The target is a SnoaL-like domain-containing protein from Chlamydiota. Its binding site lies mostly on β-strands, where hydrophobic residues such as Val71, Val73, Leu101 and Trp115 sit among histidines and charged side chains.

Target sequence: MEDTILSCWFDGYNRRDWDAVQGIYSDDALIHGKDGPLRGGQAVVELAKKWLRAIPDCQITPLHTSREGDVVVVHWRVEGTFTESIRDIVATGKKVAFHGLTCFRCRDQQVVEHWASVDYRPLMSEEPVATVK

The starting design is a 93-residue minibinder that meets the site mainly through its second and third helices.

Starting sequence: MTFDELVEFLAEKTGADEEVVDEAASYVFTTYGVKNQMHHKKGVEAVKEALRKAARAGVVYLMEEEGMDEELADEAAKKLKEIFEKEEELFNQ

Computed backbone of the complex, before any changes:
């Protein structure tokens, strides 16, 4: 059986086919992340669109996939040109590459829970991180 | 020691391409980022097991594809966890 979740997400993201990306999620899918838990695949699409404004030419490549039960873990790389600021990170105008990991919990061929960790270090200066009060 | 310094050290030590070492190290490193999001969630044990399997696959990749012996790969994984925990602490304030 072909794994349509991964192909829909990654190929859909690269084609900017948000219906394909959103369509892998159940309506009440729990989307974890910095902005707290959100519901539904539209939350993922809105985040992707924010990244596309910052890196309009981005392409995402799945590198390693690991599976356990109903959970799929995919390690990926984004490449592109960082031209507009995002999340208090000042755009550099330079080509960047950074990695991340997305964890999908699936039921009945749909994503019902989603976690992602993005390694933002290549987007930021190599300066030490200041202590925030 | 920073993530980039560790990658440079491992690449020099093994003769592996820095880009390939960076990819493998990032695989291990980012599993801790997802685990960090889970300590507040009930019923996520299966997801934690999937993440342990993914982290182990990253360590195996360092050993088999980059030419690291098991001791060096295990040490690298420990350093990556320490680096992540230090960065997490700084961002959680």
């Amino acid at each position: 059986m072909e794994d349509t979740i991964l192909s829909c997400w990654f190929d859909g993201y690269n084609r900017r086919d948000w219906d394909a990306v959103q369509g892998i999620y159940s309506d009440d899918a729990l989307i974890h992340g910095k902005d707290g838990p959100l519901r539904g695949g539209q939350a993922v699409v809105e985040l992707a669109k924010k990244w596309l404004r910052a890196i309009p030419d981005c392409q995402i490549t799945p590198l390693h996939t690991s599976r356990e039960g109903d959970v799929v873990v995919v390690h990926w790389r984004v490449e592109g040109t960082f031209t507009e600021s995002i999340r208090d990170i000042v755009a550099t105008g330079k080509k960047v590459a950074f990695h991340g990991l997305t964890c999908f919990r699936c039921r009945d061929q749909q994503v019902v829970e989603h976690w992602a960790s993005v390694d933002y270090r290549p987007l930021m200066s190599e300066e030490p991180v200041a202590t925030v009060k | 020691m920073t993530f980039d310094e560790l990658v440079e050290f491992l690449a020099e030590k093994t003769g592996a391409d820095e880009e390939v070492v960076d990819e493998a190290a990032s695989y291990v490193f980012t599993t801790y980022g997802v685990k960090n999001q889970m300590h507040h969630k009930k019923g996520v044990e299966a997801v934690k097991e999937a993440l342990r399997k993914a982290a182990r696959a990253g360590v195996v990749y360092l050993m088999e594809e980059e030419g690291m012996d098991e001791e060096l790969a295990d040490e690298a994984a420990k350093k990556l966890k320490e680096i992540f925990e230090k960065e997490e602490e700084l961002f959680n304030q």

All structures and binding changes here are computed, not measured in the lab. Each step mutates the current lead, which is initially the starting design.

## Step 1: Position 34

Val34→Ile leaves predicted affinity about the same. In helix 2, valine rests against the target's Leu101, Trp115, Ala116 and Ser117. Isoleucine keeps these contacts and also reaches Cys103, so the patch appears to accept an extra carbon without rewarding it. The current lead keeps valine.

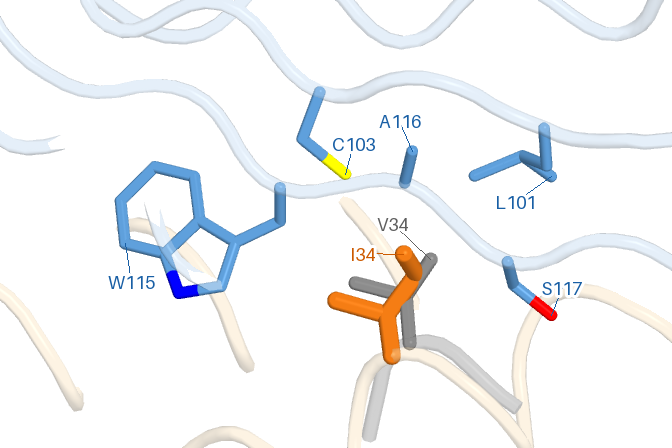
Val34→Ile beside target Leu101, Cys103 and Trp115, with the old side chain gray, the new one orange and target residues blue. Dashes in these pictures mark polar contacts in a single prediction; the description keeps to bonds found in a majority of the models.

## Step 2: Positions 31 and 53

Thr31→Tyr + Lys53→Arg increases predicted affinity. Tyrosine, like threonine, only grazes target Leu101. Arginine in helix 3 preserves the salt bridge to target Glu68 but gives up lysine's contacts with Arg67. Elsewhere, binder Ser26 switches its hydrogen bond from target His75 to Asp119, and binder Tyr27 gains one to target His64. Neither mutation can be credited alone, and both enter the current lead.

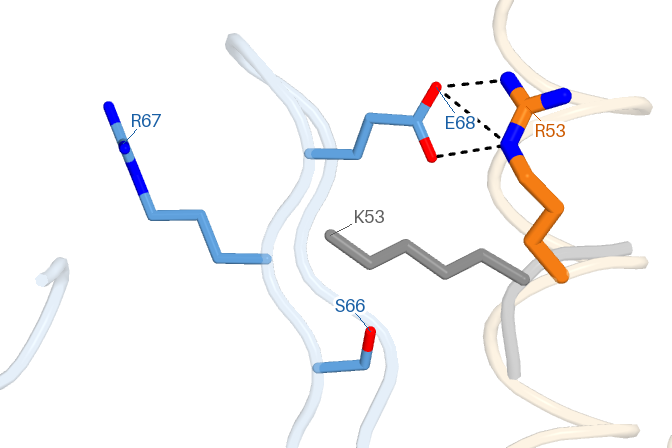
Lys53→Arg with target Ser66, Arg67 and Glu68.

## Step 3: Positions 50 and 57

Ala50→Gly + Ala57→Leu is expected to hurt badly. Glycine loses alanine's packing against target Glu68 and Val71, while leucine stays as marginal to target His64 as alanine was. Removing a methyl group and loosening helix 3 could explain the loss, but leucine may share the blame. Both are discarded.

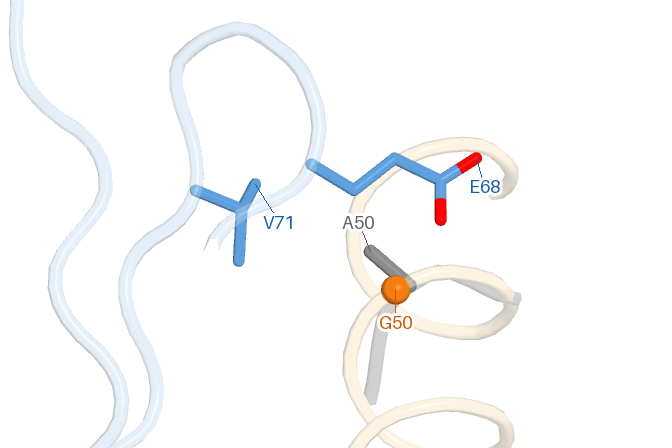
Ala50→Gly with target Glu68 and Val71.

## Step 4: Position 51

With Leu51→His, predicted affinity decreases. Histidine retains leucine's contact with target Val73 and adds Leu101, but a polar ring is probably a poor partner for two aliphatic side chains. Binder Lys41 also loses its salt bridge to target Glu113. Leucine stays.

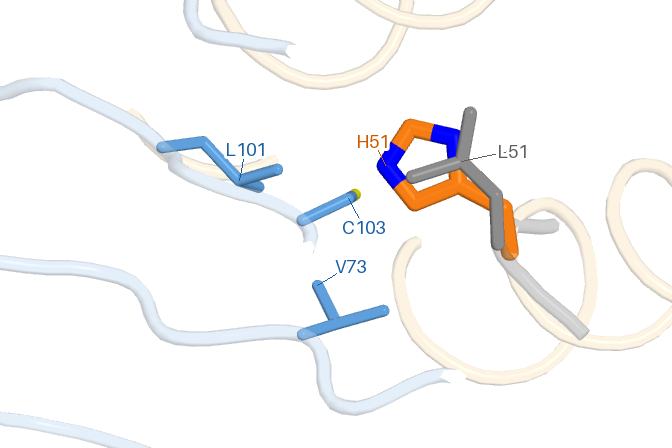
Leu51→His with target Val73, Leu101 and Cys103.

## Step 5: Position 37

Gln37→Met decreases predicted affinity sharply. Glutamine in helix 2 hydrogen-bonds to the backbone of target Ala116, whereas methionine merely lies against Ser117. A side chain of similar length without the amide likely leaves that backbone group unsatisfied. The mutation is dropped.

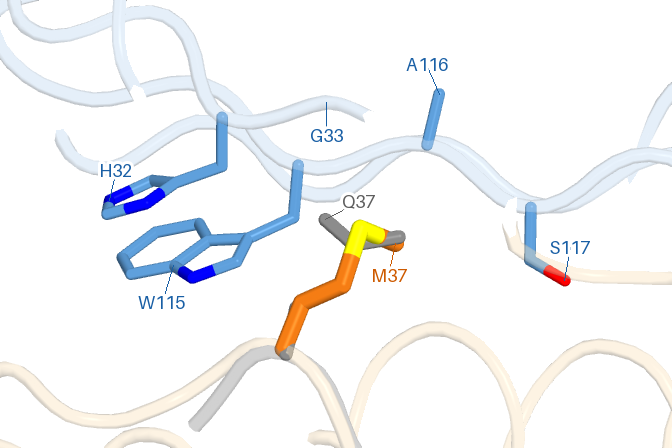
Gln37→Met with target Trp115, Ala116 and Ser117.

## Step 6: Positions 27 and 50

Tyr27→Thr + Ala50→Ile is expected to hurt greatly. The variant cannot be placed reliably on the target, so its contacts are unknown. Threonine is too short to copy tyrosine's reach across target His64, His75 and Leu101, and isoleucine may crowd Glu68 and Val71. Either could be responsible, and neither is kept.

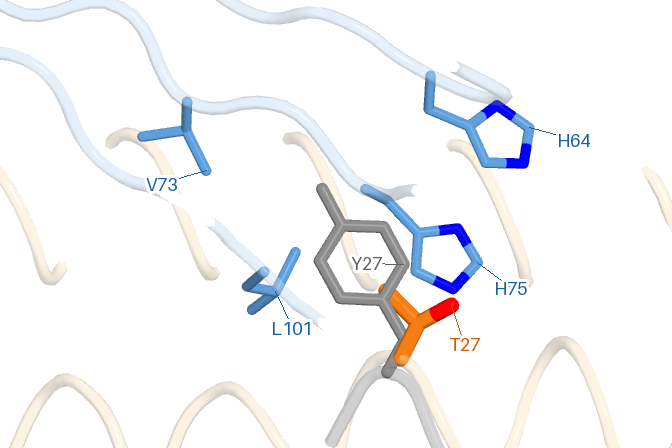
Tyr27→Thr with target His64, His75 and Leu101.

## Step 7: Position 47

Predicted affinity falls with Val47→Gln. Valine in helix 3 nestles against target Val71 and Trp115, but glutamine finds no lasting partner, and the binder shifts. New contacts, including a hydrogen bond from binder Tyr31 to target Glu68, evidently do not make up for the lost hydrophobic packing. Valine remains.

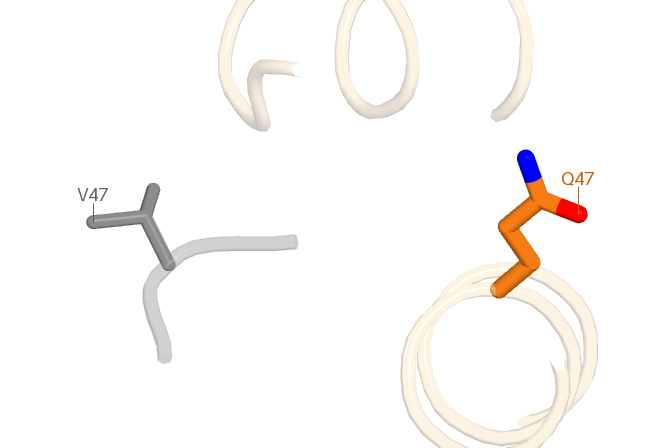
Val47→Gln, with the old binder laid onto the new pose.

## Step 8: Position 29

Phe29→Ser makes little difference to predicted affinity. The ring in helix 2 leans on target Asp119, and serine loses that contact. Meanwhile, binder Asp22 gains a salt bridge to target Arg121. Either the ring contributes little or the new charge pair offsets its removal. The current lead is unchanged.

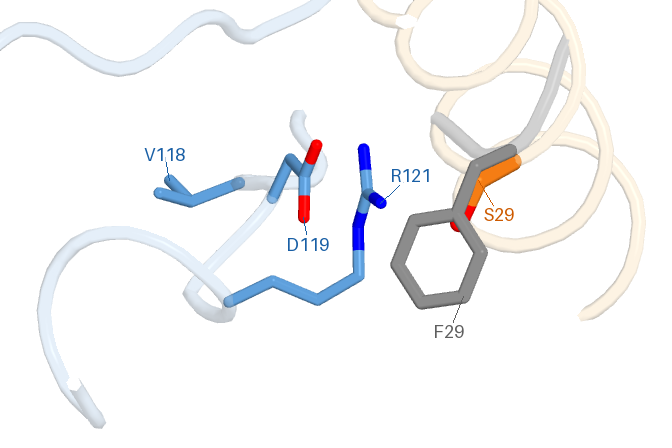
Phe29→Ser with target Val118, Asp119 and Arg121.

## Step 9: Position 31

Tyr31→Lys brings a large decrease in predicted affinity. Tyrosine only brushes target Leu101, yet with lysine the binding arrangement becomes uncertain. So faint a contact does not explain this, although a charge may be unwelcome near a hydrophobic patch that tolerates neutral threonine and tyrosine. Tyrosine is retained.

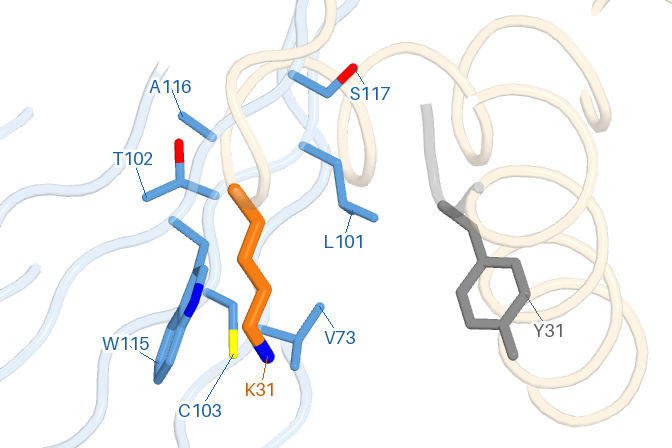
Tyr31→Lys laid onto the earlier design's pose, with target Val73, Leu101 and Trp115.

## Step 10: Position 54

Ala54→His is expected neither to help nor to hurt. Alanine in helix 3 touches target Val73. Histidine extends to His64, Thr65 and Ser66 as well, hydrogen-bonding to the last, but binder Tyr27 loses contact with target Leu101. There seems to be room for a larger residue, with gains and losses cancelling. Alanine stays.

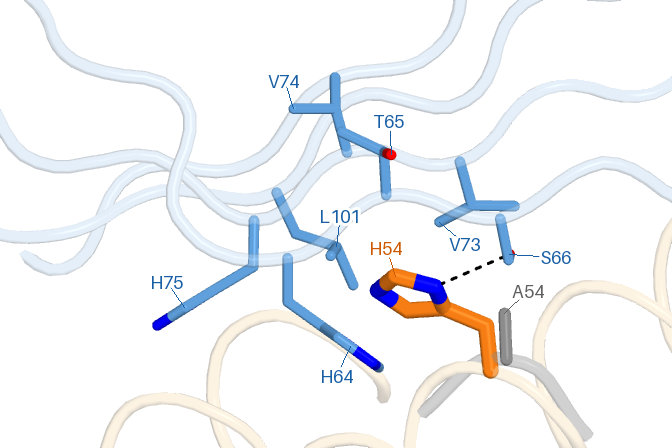
Ala54→His with target His64, Thr65, Ser66 and Val73.

## Step 11: Position 54

Under Ala54→Pro, predicted affinity drops steeply. The contact with target Val73 disappears, as do those of binder Thr30 with target Val118 and Asp119. Unlike alanine and histidine, proline cannot donate a backbone hydrogen bond, so it probably distorts helix 3. It is not carried forward.

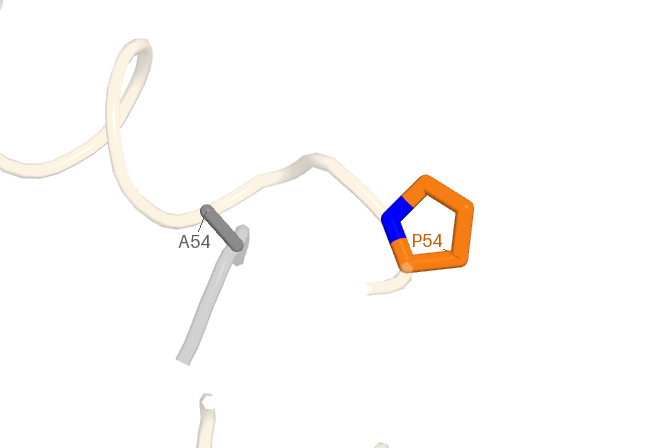
Ala54→Pro, with the old binder laid onto the new pose.

## Step 12: Positions 3 and 9

Phe3→Trp + Phe9→Tyr is expected to help. Both lie in helix 1. Tryptophan takes over phenylalanine's contact with target Arg121, and its larger ring may suit the arginine better. Position 9 stays clear of the target, while binder Phe91 newly meets target Met124. The contributions cannot be separated, and the pair joins the current lead.

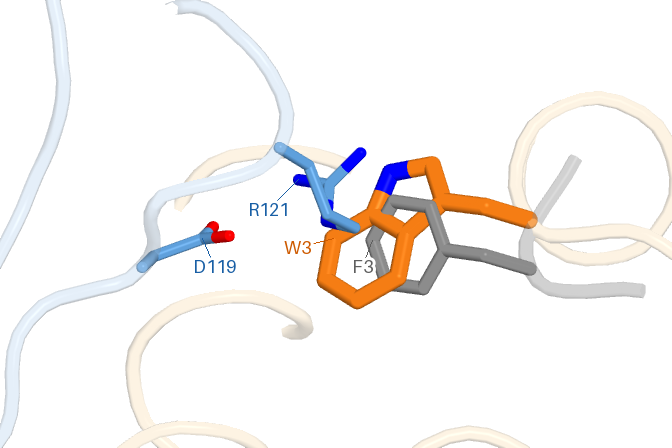
Phe3→Trp with target Asp119 and Arg121.

## Step 13: Position 13

Lys13→Glu raises predicted affinity. Neither side chain at this helix 1 position holds a contact with the target. Binder Gln37 gains a hydrogen bond to the backbone of target Gly33, while a few helix 2 contacts lapse. Any benefit of the charge reversal is presumably indirect. This variant becomes the current lead.

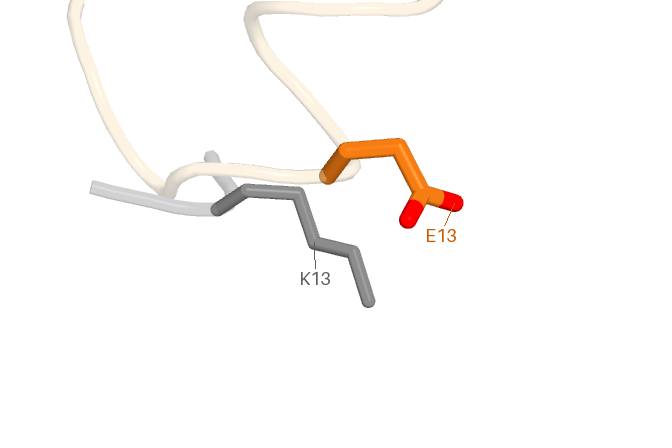
Lys13→Glu, with no target residue close enough to draw.

## Step 14: Position 66

Glu66→Leu is expected to hurt severely. This helix 3 position makes no stable target contact with either residue. Even so, binder Ser26 trades target Asp119 for His75, and binder Gln37 loses its bond to target Gly33. The contacts do not reveal why a change outside the interface has this effect. Glutamate is kept.

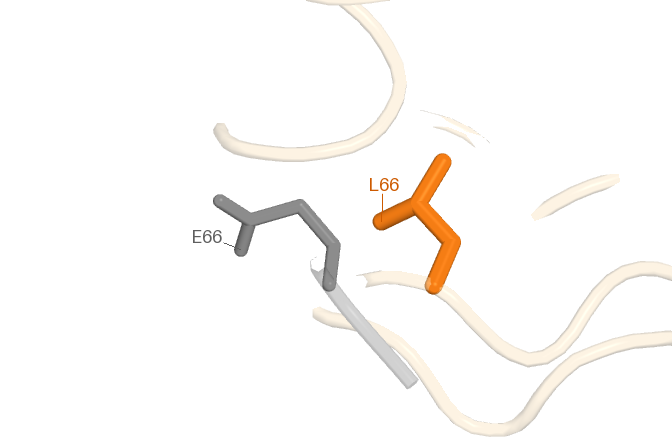
Glu66→Leu, with the old binder laid onto the new pose.

## Step 15: Positions 31 and 53

For Tyr31→Gly + Arg53→Lys, predicted affinity decreases greatly. No dependable placement emerges to compare with tyrosine's light touch on target Leu101 or arginine's salt bridge to Glu68. Lysine formed that bridge in the starting design, so suspicion falls on glycine destabilizing helix 2, though this is not tested alone. Both are set aside.

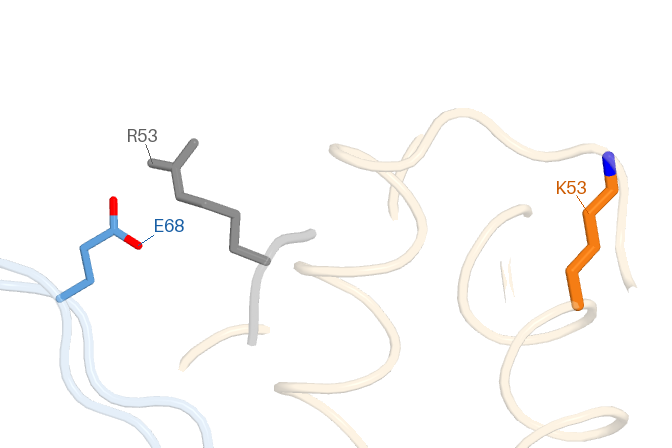
Arg53→Lys laid onto the earlier design's pose, with target Glu68.

## Step 16: Positions 37 and 50

Gln37→His + Ala50→Val is expected to hurt substantially. How the variant sits on the target is unclear. Histidine may miss glutamine's hydrogen bonds to the backbone of target Gly33 and Ala116, and branched valine may not fit where alanine meets Glu68 and Val71. The cause remains unresolved, and neither is adopted.

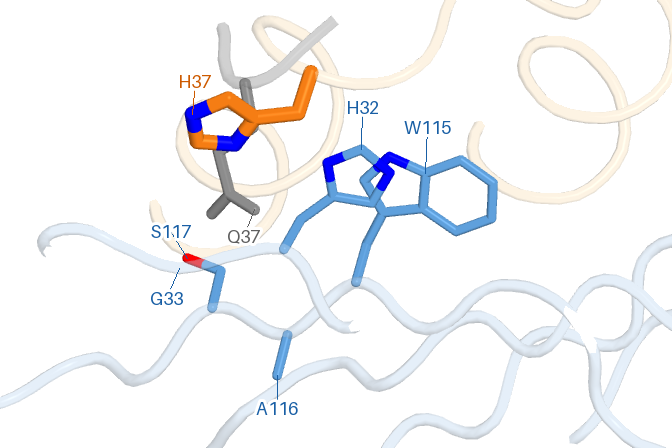
Gln37→His with target Gly33, Trp115 and Ala116.

## What the target wants

The best design is the one from step 13, carrying Phe3→Trp + Phe9→Tyr + Lys13→Glu + Thr31→Tyr + Lys53→Arg. Its predicted affinity is far above that of the start, and its interface is modelled with confidence.

Final sequence: MTWDELVEYLAEETGADEEVVDEAASYVFTYYGVKNQMHHKKGVEAVKEALRRAARAGVVYLMEEEGMDEELADEAAKKLKEIFEKEEELFNQ

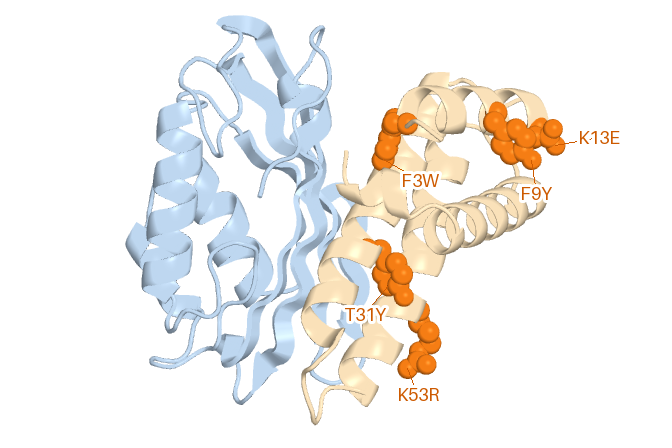
The final complex, with the target pale blue, the binder pale orange and side chains that differ from the start as orange spheres.

The predictions favor a hydrophobic center, with binder valine or isoleucine at 34, Val47 and Leu51 covering the target's Val71, Val73, Leu101 and Trp115. They also favor glutamine at binder position 37, whose amide bonds to the target backbone. Binder Tyr27 and a small Ala50 look worth keeping, although they are only ever changed alongside other residues.

Around this center, the best design pairs binder Asp22, Lys41 and Arg53 with target Arg121, Glu113 and Glu68, respectively, and sets binder Trp3 against target Arg121. Binder positions 29 and 54 allow some variation in size, and glutamate is favored at 13 and 66 despite making no direct contact.

The predictions argue against polar replacements at binder positions 47 and 51, methionine at 37, lysine at 31, proline at 54 and, less certainly, glycine in the two main binding helices.